Antibody Fv design against a RelE/ParE family toxin

This site mixes nonpolar side chains with acids and bases across helix, strand and loop. A binder has to fit that uneven surface while compensating any polar group it takes out of water. The target is a bacterial type II toxin-antitoxin system RelE/ParE family toxin, and the binder is an antibody Fv. All structures and binding effects here are computed predictions, not laboratory measurements.

Target sequence: MWRVVDHPDAAVEYRRLDAREAVAVDNAIAKLALLGPSLPYPHSSAVRSAEKLRELRPRGGRSITRALYRQFGEVFVVGAYGPEAQHDRKGFAKACRDAELRLNQIEE

Starting design: VH: QVQLQQSGAELVRPGTSVKISCKASGYSFKFLFMGWVKQRPGHGLEWIGDIFPALNKINYNEKFKGKATLTADTSSSTAYMQLSSLTSEDSAVYFCATQNGFKQYWGQGTTLTVSS VL: DIQMTQSSSSFSVSLGDRTTITCKASEDVSVFLAWFQQKPGNAPRLLISGATTLLTGVPSRFSGSGSGKDYTLSITSLQTEDVATYYCQQFHDLPFTFGGGTKLEIK

Folding the sequences together gives this model.
């Protein structure tokens, strides 16, 4: 089973989620913990603008929330939570940028 | 599962300092939020602060700033809490605890007695 | 800081009865509410997190409910091993805070 953790700033964003989205995110994180790098679409996808960033998609993409994450060895670290792109294109782009900046702080 | 093993009970004099340890196993230590909680009879449970070792990111409850200092040593998978300028008010059981999403894992507790 | 209030500090119930323990937050804490059981000499044991989510290995007679500011822990068919002090905790905003505890005793 894989470990999935939040970056400190992502943890703040996680706690701001409403109840339905927090539960959906928790369930999606459980799937990532079980399957790791093998987690298939529609539950996970690459982020086009970021080579090392993946998008976790709660409820197979039906939820409005995304978790932006990166693998560090045997651990996945969520760098940011934000809206899905079709719901809020600007918010998604910001979440991806935030995730990259935050995750780049972590030494491998 | 994560297991947290704390250092043993301490009996110390007022005005001194003490350092309590919390060793983690079964988890990637540098990515654990390691929190600390104080329990005194009649005062319930108080969250002191936490540390994220990979970034040395520390959050203190304002009440404990200046009293508690949180550190982490990734090479030994051990978090530390130092308590300074000890008084009888610092006599308590201290717990370390992780937080990740909805899950928490707690150490067994360390009893601190500050006695003249 | 968000204040967590458990209005009853202790009460007695009969074996097999249903009991409820309440917790009130000074601010909306959404689903970021946990319930702990603590017996003397032990660390708190997490029973319920996310306000309603029962942890693995916790008996199904425990349940959590509530939202916003008002939360309830329910124990159906009380057992002798359920004698303990019960704490709520909000983990919505730093600093995280606990209720004062409710001690459950057998008549």
């Amino acid at each position: 089973m894989w470990r999935v953790v939040d970056h400190p700033d992502a943890a703040v964003e996680y706690r701001r989620l409403d109840a339905r989205e927090a539960v959906a995110v928790d369930n999606a994180i459980a799937k990532l913990a079980l399957l790791g790098p093998s987690l298939p679409y529609p539950h996970s996808s690459a982020v086009r603008s970021a080579e090392k960033l993946r998008e976790l998609r709660p409820r197979g993409g039906r939820s409005i929330t995304r978790a932006l994450y990166r693998q560090f060895g045997e651990v996945f670290v969520v760098g940011a939570y934000g809206p899905e792109a079709q719901h809020d294109r600007k918010g998604f782009a910001k979440a991806c940028r935030d995730a990259e900046l935050r995750l780049n702080q972590i030494e491998e | 599962q994560v297991q947290l093993q704390q250092s043993g009970a301490e009996l110390v004099r007022p005005g001194t300092s003490v350092k309590i340890s919390c060793k983690a196993s079964g988890y990637s230590f540098k990515f654990l939020f390691m929190g600390w909680v104080k329990q005194r009879p009649g005062h319930g449970l108080e969250w002191i602060g936490d540390i994220f070792p990979a970034l040395n990111k520390i959050n203190y409850n304002e009440k404990f700033k200046g009293k508690a200092t949180l550190t982490a040593d990734t090479s030994s998978s051990t978090a530390y809490m130092q308590l300074s300028s000890l008084t009888s008010e610092d006599s308590a059981v201290y717990f370390c605890a992780t937080q990740n999403g909805f899950k928490q894992y707690w150490g067994q507790g360390t009893t601190l007695t500050v006695s003249s | 800081d968000i204040q967590m209030t458990q209005s009853s500090s202790s009460f007695s119930v009969s074996l097999g009865d249903r009991t409820t323990i309440t917790c009130k937050a000074s601010e909306d804490v959404s689903v970021f509410l946990a319930w702990f059981q603590q017996k003397p000499g032990n660390a708190p044991r997490l029973l319920i997190s996310g306000a309603t989510t029962l942890l693995t290995g916790v008996p199904s007679r425990f349940s959590g409910s509530g939202s916003g500011k008002d939360y309830t822990l329910s124990i159906t068919s009380l057992q002798t091993e359920d004698v303990a002090t019960y704490y709520c905790q909000q983990f919505h905003d730093l600093p995280f805070t606990f209720g004062g505890g409710t001690k459950l005793e057998i008549k």

Binder residues are marked heavy or light, and numbering runs sequentially along each chain. Each round edits the reference, meaning the best design so far, and is compared with it.

1. The first round combines heavy Leu32Ala/Asn100Gln with light Thr52Ser. Of the original residues, only heavy Asn100 has steady contacts, hydrogen bonding to the backbone of target Val4 and resting against Val5. The modelled interaction gets much weaker, and the starting design remains the reference. Heavy Gln100 bonds to target Arg3 instead, while the other two positions stay out of contact. Heavy Lys30 also loses its bond to the target Glu107 backbone, and heavy Phe33 leaves target Ala11. The longer amide may be a poor fit for this strand, though its effect is not isolated.

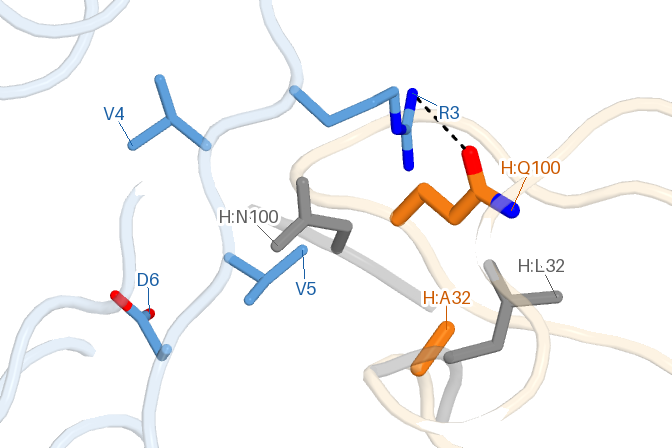
Heavy Leu32Ala/Asn100Gln, with old side chains in gray, new ones in orange and target Arg3, Val4, Val5 and Asp6 in blue. Dashes in these pictures mark polar contacts in a single prediction; only those that persist from model to model count as bonds in the text.

2. Heavy Phe33Asp/Phe52His comes with light Leu94Pro. Both phenylalanines lie against target Pro8, heavy Phe33 also reaches target Ala11, and light Leu94 grazes target Arg15. The result is a far weaker modelled interaction, and the edits are dropped. The variant cannot be placed reliably, so its contacts are unknown. Aromatic faces suit proline rings, and more polar replacements probably cover this one poorly.

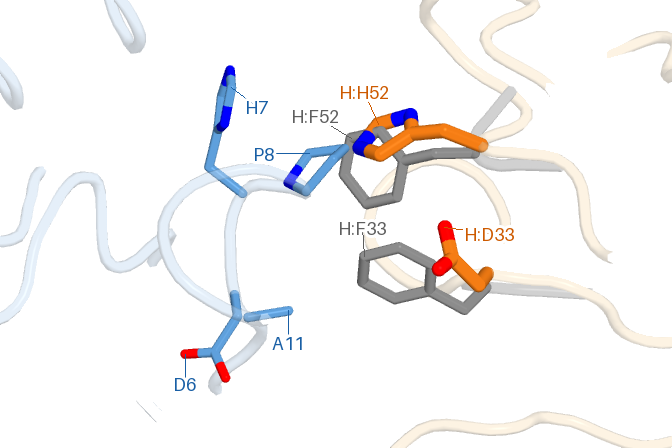
Heavy Phe33Asp/Phe52His overlaid on the reference pose, near target Asp6, His7, Pro8 and Ala11.

3. The edits are heavy Phe102Asp and light Val31Phe/Phe91Asp. In the reference, heavy Phe102 in CDR-H3 meets target Tyr14 and Asp26, light Val31 meets target Ala19, and light Phe91 just reaches target Arg15. The modelled interaction weakens sharply, so the reference stands. No dependable pose emerges. A carboxylate beside target Asp26 could be repelled, although either light edit may also contribute.

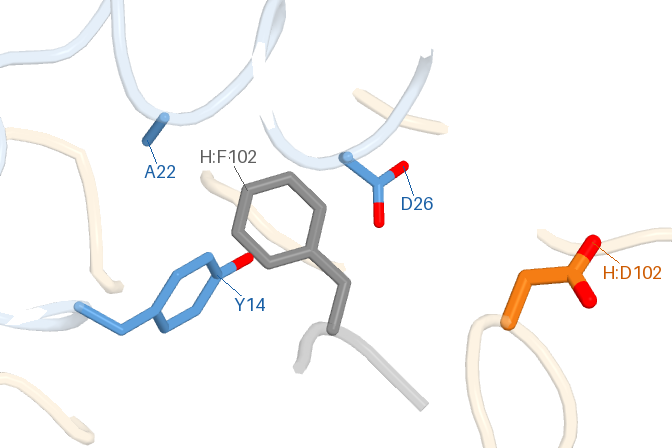
Heavy Phe102Asp superimposed on the reference pose, with target Tyr14, Ala22 and Asp26.

4. Heavy Phe31Leu is paired with light Asp93Glu. Heavy Phe31, in CDR-H1, covers a nonpolar patch of target Val5, Phe72, Val75, Val77 and Ile106, while light Asp93 forms a salt bridge with target Arg16. The modelled interaction gets weaker, and the pair is set aside. Heavy Leu31 retains target Val75, Val77 and Ile106, but light Glu93 has no lasting partner. Light His92 loses its backbone hydrogen bond to target Arg15, and heavy Phe33 loses target Ala11. The missing polar contacts in CDR-L3 are a plausible cause.

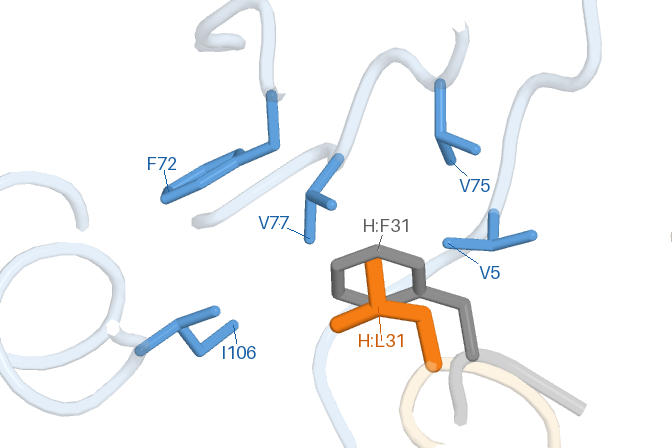
Heavy Phe31Leu among target Val5, Phe72, Val75, Val77 and Ile106.

5. This round makes heavy Tyr27Leu/Phe52Arg/Leu55Tyr. Heavy Tyr27 sits against target Arg3 and Val5. In CDR-H2, heavy Phe52 touches target Pro8, and heavy Leu55 spans target His7, Pro8, Gln105 and Ile106. A much weaker modelled interaction leaves the reference unchanged. The variant's position is too uncertain to assign contacts, but added charge and bulk around the proline may spoil the fit.

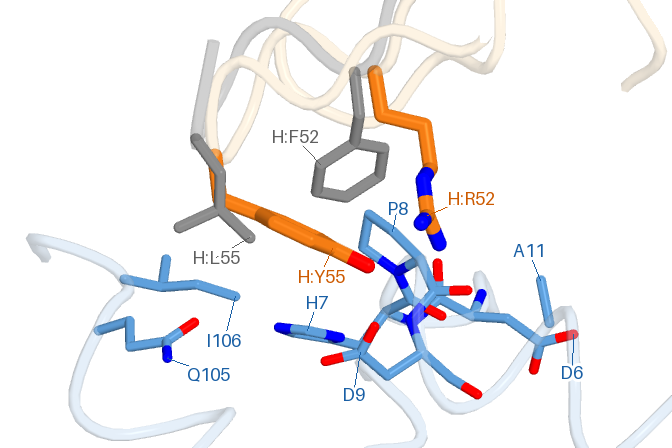
Heavy Phe52Arg/Leu55Tyr laid over the reference pose, with target His7, Pro8, Gln105 and Ile106 among the residues drawn.

6. Heavy Phe31Leu/Leu55Ile is combined with light His92Arg. Beforehand, heavy Phe31 covers the patch around target Val75, heavy Leu55 lies by target His7, Pro8, Gln105 and Ile106, and light His92 makes a backbone hydrogen bond to target Arg15. The modelled interaction gets stronger, and all three edits enter the reference. Heavy Leu31 holds target Val75, Val77 and Ile106. Heavy Ile55 gives up only target Ile106, which heavy Ala54 now touches, and heavy Leu32 gains target Arg3. Light Arg92 keeps the backbone bond despite the like charge of nearby target Arg16. Repacking of the heavy loops may explain the gain, but no single edit can be credited. Heavy Phe31Leu is at least tolerated here, which casts more suspicion on light Asp93Glu in round 4.

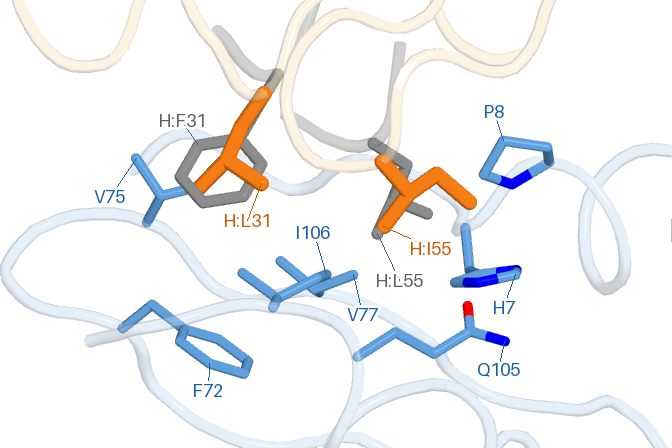
Heavy Phe31Leu/Leu55Ile beside target His7, Pro8, Phe72, Val75, Val77, Gln105 and Ile106.

7. The light chain receives Ser30Tyr/Phe96Arg. Light Ser30 skims target Leu17, Asp18 and Ala19, and light Phe96 leans on target Arg15. The modelled interaction becomes far weaker, and neither edit is kept. Light Tyr30 finds no stable contact, light Arg96 ends up near target Arg3, and CDR-H1 loses packing against target Arg3, Ala11 and Val77. Repulsion between arginines and a shifted binding position may both be involved.

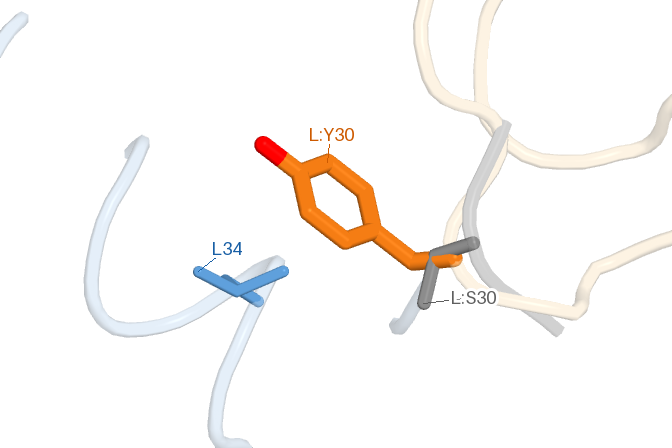
Light Ser30Tyr and target Leu34, with the reference binder overlaid on the variant's pose.

8. Heavy Lys30Arg/Phe52Asn accompanies light Arg92Gln. Heavy Lys30 bonds to the target Glu107 backbone, heavy Phe52 covers target Pro8, and light Arg92 has its backbone bond to target Arg15, close to Arg16. The modelled interaction weakens greatly, and the reference is retained. With no trustworthy pose, the cause stays open. Losing the ring over the proline could outweigh any relief of charge repulsion at light 92.

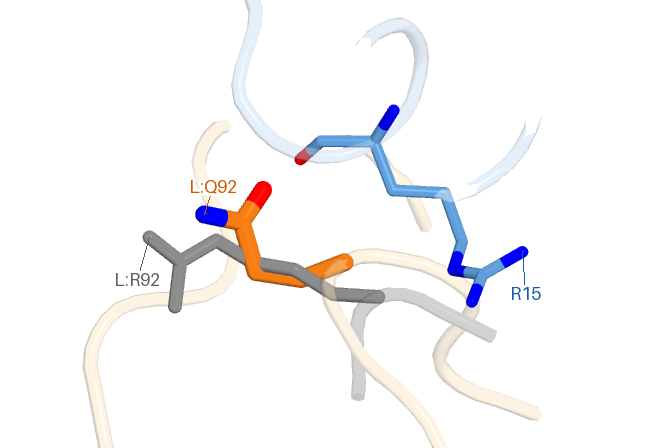
Light Arg92Gln placed on the reference pose, next to target Arg15.

9. Next come heavy Leu31Glu/Phe33Ser and light Ser30Leu. Heavy Leu31 contacts target Val75, Val77 and Ile106, heavy Phe33 contacts target Pro8 and Ala11, and light Ser30 brushes target Leu17 through Ala19. The modelled interaction is much weaker, so the variant is discarded. Its placement is unresolved. Burying glutamate against aliphatic side chains is likely to be costly, and serine offers little of a ring's surface.

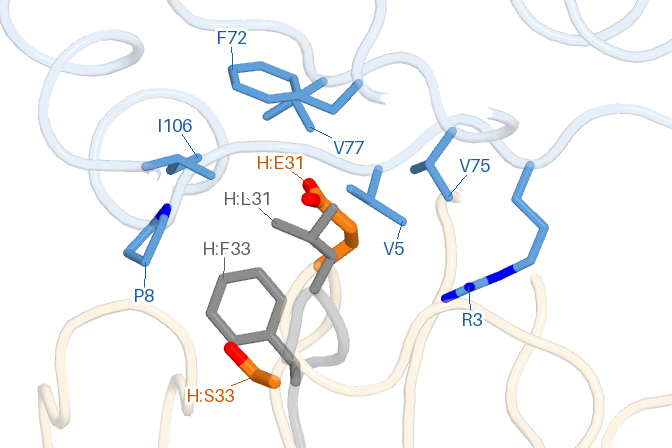
Heavy Leu31Glu/Phe33Ser overlaid on the reference pose, with target residues including Pro8, Val75, Val77 and Ile106.

10. Light Leu94Phe/Phe96Ile changes two CDR-L3 residues beside target Arg15, which the leucine grazes and the phenylalanine rests against. This gives a weaker modelled interaction and is not carried forward. Neither new side chain holds a steady contact, although heavy Asn100 gains a bond to the target Asp6 backbone. A ring at light 94 apparently cannot stand in for one at light 96.

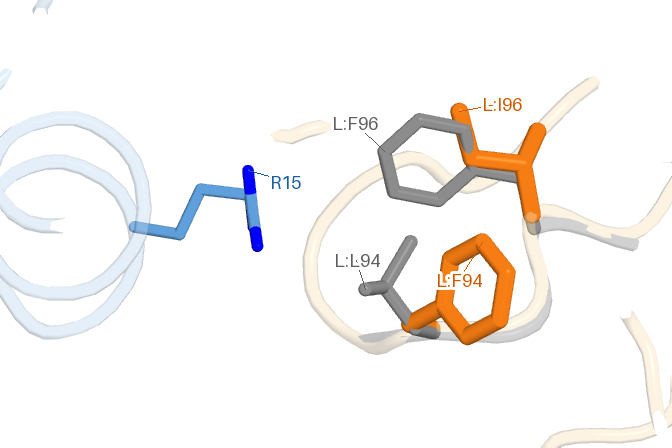
Light Leu94Phe/Phe96Ile shown with target Arg15.

11. Heavy Phe33Ile/Phe52Met/Phe102Leu exchanges three rings for other nonpolar side chains. The first two cover target Pro8, with heavy Phe33 also on target Ala11, and the third meets target Tyr14 and Asp26. The modelled interaction gets far weaker, and the reference holds. Heavy Ile33 and Met52 still touch target Pro8, but heavy Leu102 keeps only target Asp26. Heavy Leu32 leaves target Arg3, while heavy Lys57 gains a salt bridge to target Asp9. Hydrophobicity alone seems insufficient, and aromatic shape probably matters at one or more of these positions.

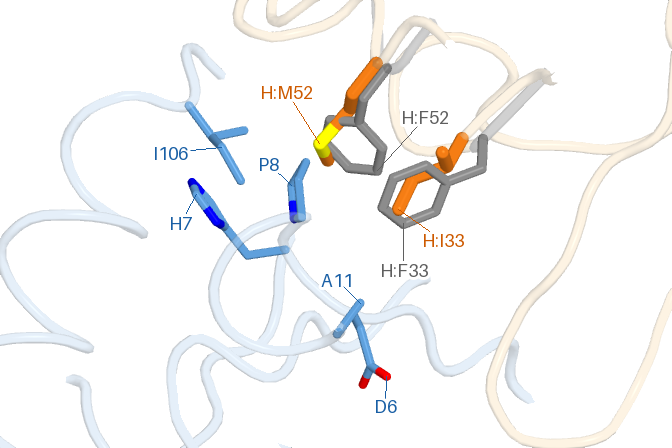
Heavy Phe33Ile/Phe52Met around target Asp6, His7, Pro8, Ala11 and Ile106.

12. Heavy Leu32Tyr/Phe52Val/Asn100Thr puts one edit in each heavy CDR. The old residues engage target Arg3, Pro8 and the Val4 backbone respectively, and heavy Asn100 also touches target Val5. The modelled interaction weakens markedly, and nothing is adopted. No reliable structure is obtained. The short, branched valine and threonine may fail to reproduce the proline cover and the backbone bond.

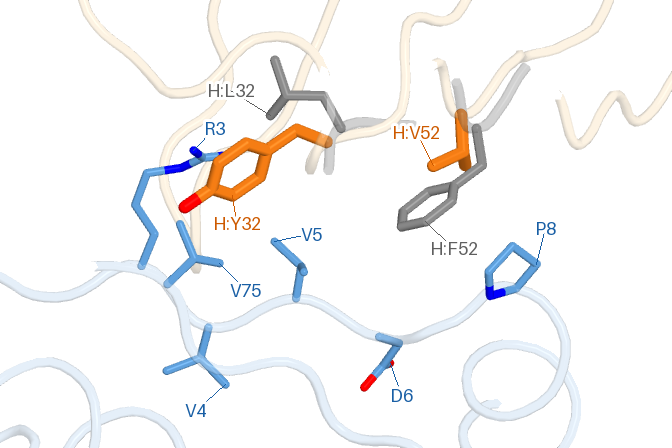
Heavy Leu32Tyr/Phe52Val superimposed on the reference pose, with target Arg3 through Asp6, Pro8 and Val75.

13. Heavy Tyr27Gln is tried with light Val31Gly. In this reference the tyrosine only brushes target Arg3, and the valine sits on target Ala19. The modelled interaction is essentially unchanged, so the reference stays. Heavy Gln27 and Leu31 both gain backbone hydrogen bonds to target Arg3, while light Gly31 falls out of contact. Gains and losses may cancel, or both original side chains may contribute little.

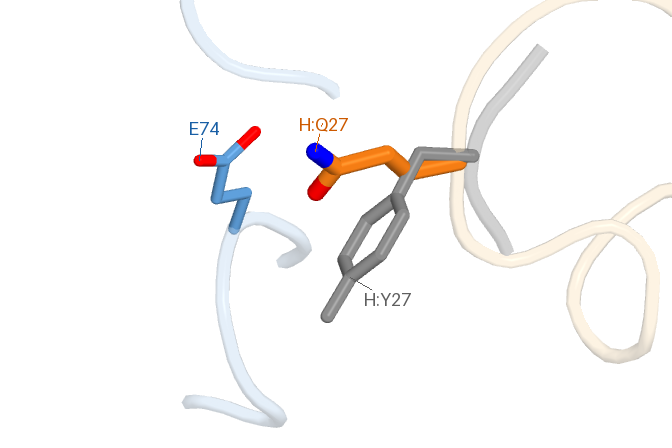
Heavy Tyr27Gln shown with target Glu74.

14. Heavy Phe102His joins light Phe91Gln/Arg92Glu. Heavy Phe102 lies against target Tyr14 and Asp26, light Phe91 has marginal contact with target Arg15, and light Arg92 makes a backbone bond to that same arginine. The modelled interaction comes out much weaker, and the edits are abandoned. The pose is uncertain. Glutamate might be expected to suit nearby target Arg16, but any such benefit is perhaps outweighed by making two nonpolar positions polar.

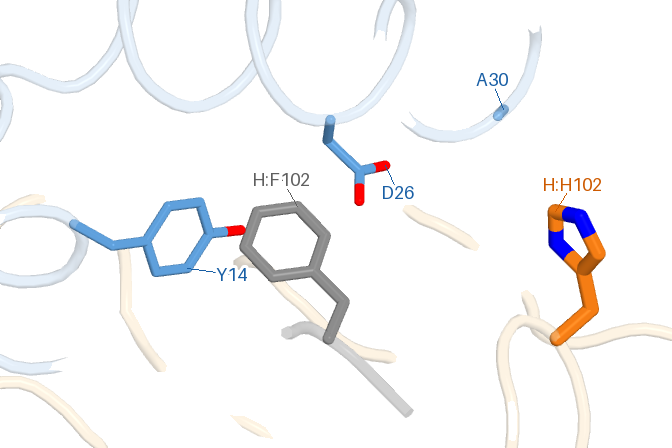
Heavy Phe102His laid over the reference pose, near target Tyr14, Asp26 and Ala30.

15. The round pairs heavy Gly101Arg with light Leu55Ile. The glycine, in CDR-H3, scarcely reaches target Tyr14, and the leucine, in CDR-L2, has no regular contact. The modelled interaction strengthens, making this variant the reference. Heavy Arg101 forms salt bridges with target Asp6 and Asp26, lies along Tyr14 and Ile29, and hydrogen bonds to Tyr81. Heavy Phe102 moves from target Asp26 to Ile29 and Ala30, light Ser30 bonds to the target Ala19 backbone, and CDR-H1 loses packing on target Arg3 and Ala11. Arginine's long stem and charged tip appear well matched to this partly nonpolar, partly acidic spot. Light Ile55 remains out of contact, but the two edits are not tested apart.

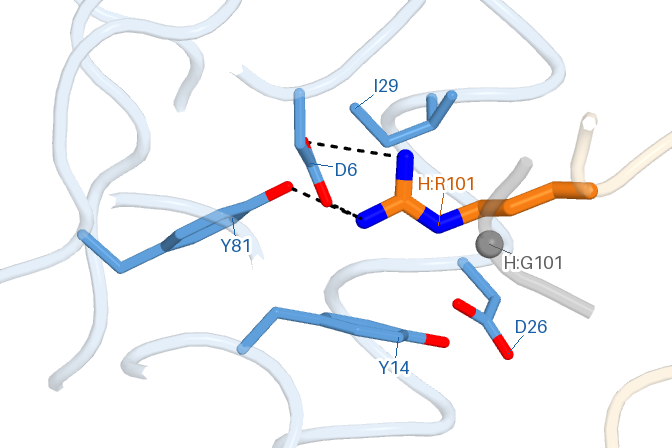
Heavy Gly101Arg among target Asp6, Tyr14, Asp26, Ile29 and Tyr81.

16. Heavy Lys103Ile comes with light Ser30Gly/Phe91Tyr. Heavy Lys103 has no steady partner, light Ser30 bonds to the target Ala19 backbone, and light Phe91 skims target Tyr14 and Arg15. The modelled interaction gets stronger, and all three edits are kept. Heavy Ile103 and light Gly30 make no lasting contact, and light Tyr91 only grazes target Arg15. Heavy Arg101 loses its salt bridge to target Asp26 but adds a bond to the Val4 backbone and packing against Asp6. Heavy Asn100 picks up target Val5, while heavy Leu31 and Phe102 release target Val77 and Ile29 respectively. The edited residues' own contacts do not explain the gain, which may be indirect.

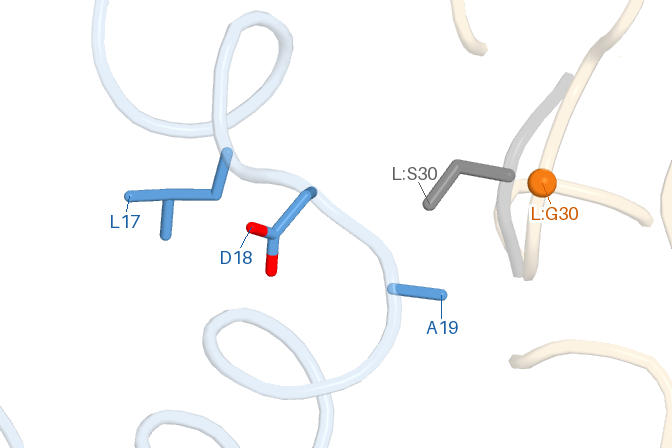
Light Ser30Gly beside target Leu17, Asp18 and Ala19.

The best design overall is that of round 16, carrying heavy Phe31Leu/Leu55Ile/Gly101Arg/Lys103Ile and light Ser30Gly/Leu55Ile/Phe91Tyr/His92Arg. Its modelled interaction is much stronger than that of the starting design, and its interface is predicted with confidence.

Final design: VH: QVQLQQSGAELVRPGTSVKISCKASGYSFKLLFMGWVKQRPGHGLEWIGDIFPAINKINYNEKFKGKATLTADTSSSTAYMQLSSLTSEDSAVYFCATQNRFIQYWGQGTTLTVSS VL: DIQMTQSSSSFSVSLGDRTTITCKASEDVGVFLAWFQQKPGNAPRLLISGATTLITGVPSRFSGSGSGKDYTLSITSLQTEDVATYYCQQYRDLPFTFGGGTKLEIK

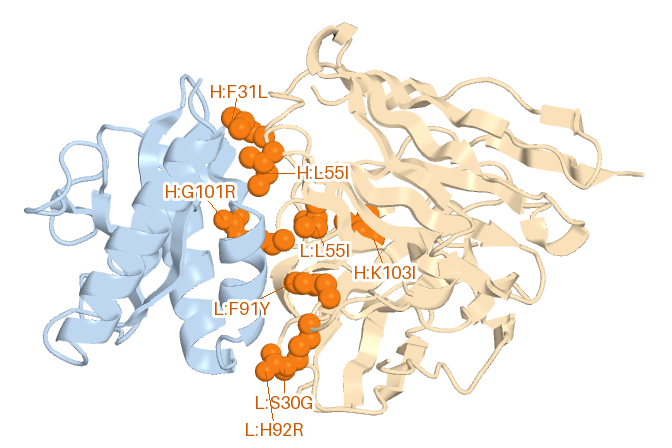
The final complex, with the target in pale blue, the binder in pale orange and side chains that differ from the start as orange spheres.

Against this target, the predictions favor aromatic rings at heavy 33 and 52 around target Pro8, flanked by isoleucine at heavy 55 and a nonpolar side chain such as leucine at heavy 31, on target Val75 and Ile106. In CDR-H3 they favor the short amide of heavy Asn100 at the target Val4 backbone, and arginine at heavy 101 reaching target Asp6, Tyr14, Ile29 and Tyr81. Around target Arg15, the preferred arrangement has light Phe32 and Leu94 supplying packing and light Arg92 a backbone bond. Light Asp93 and the rings at heavy 102, light 91 and light 96 also look worth keeping, although none is a main contact in the final complex. The predictions argue against stripping these rings, placing acids on the nonpolar patch or beside target Asp26, and putting arginine at heavy 52 or light 96. Because every round combines edits, each of these preferences is an inference.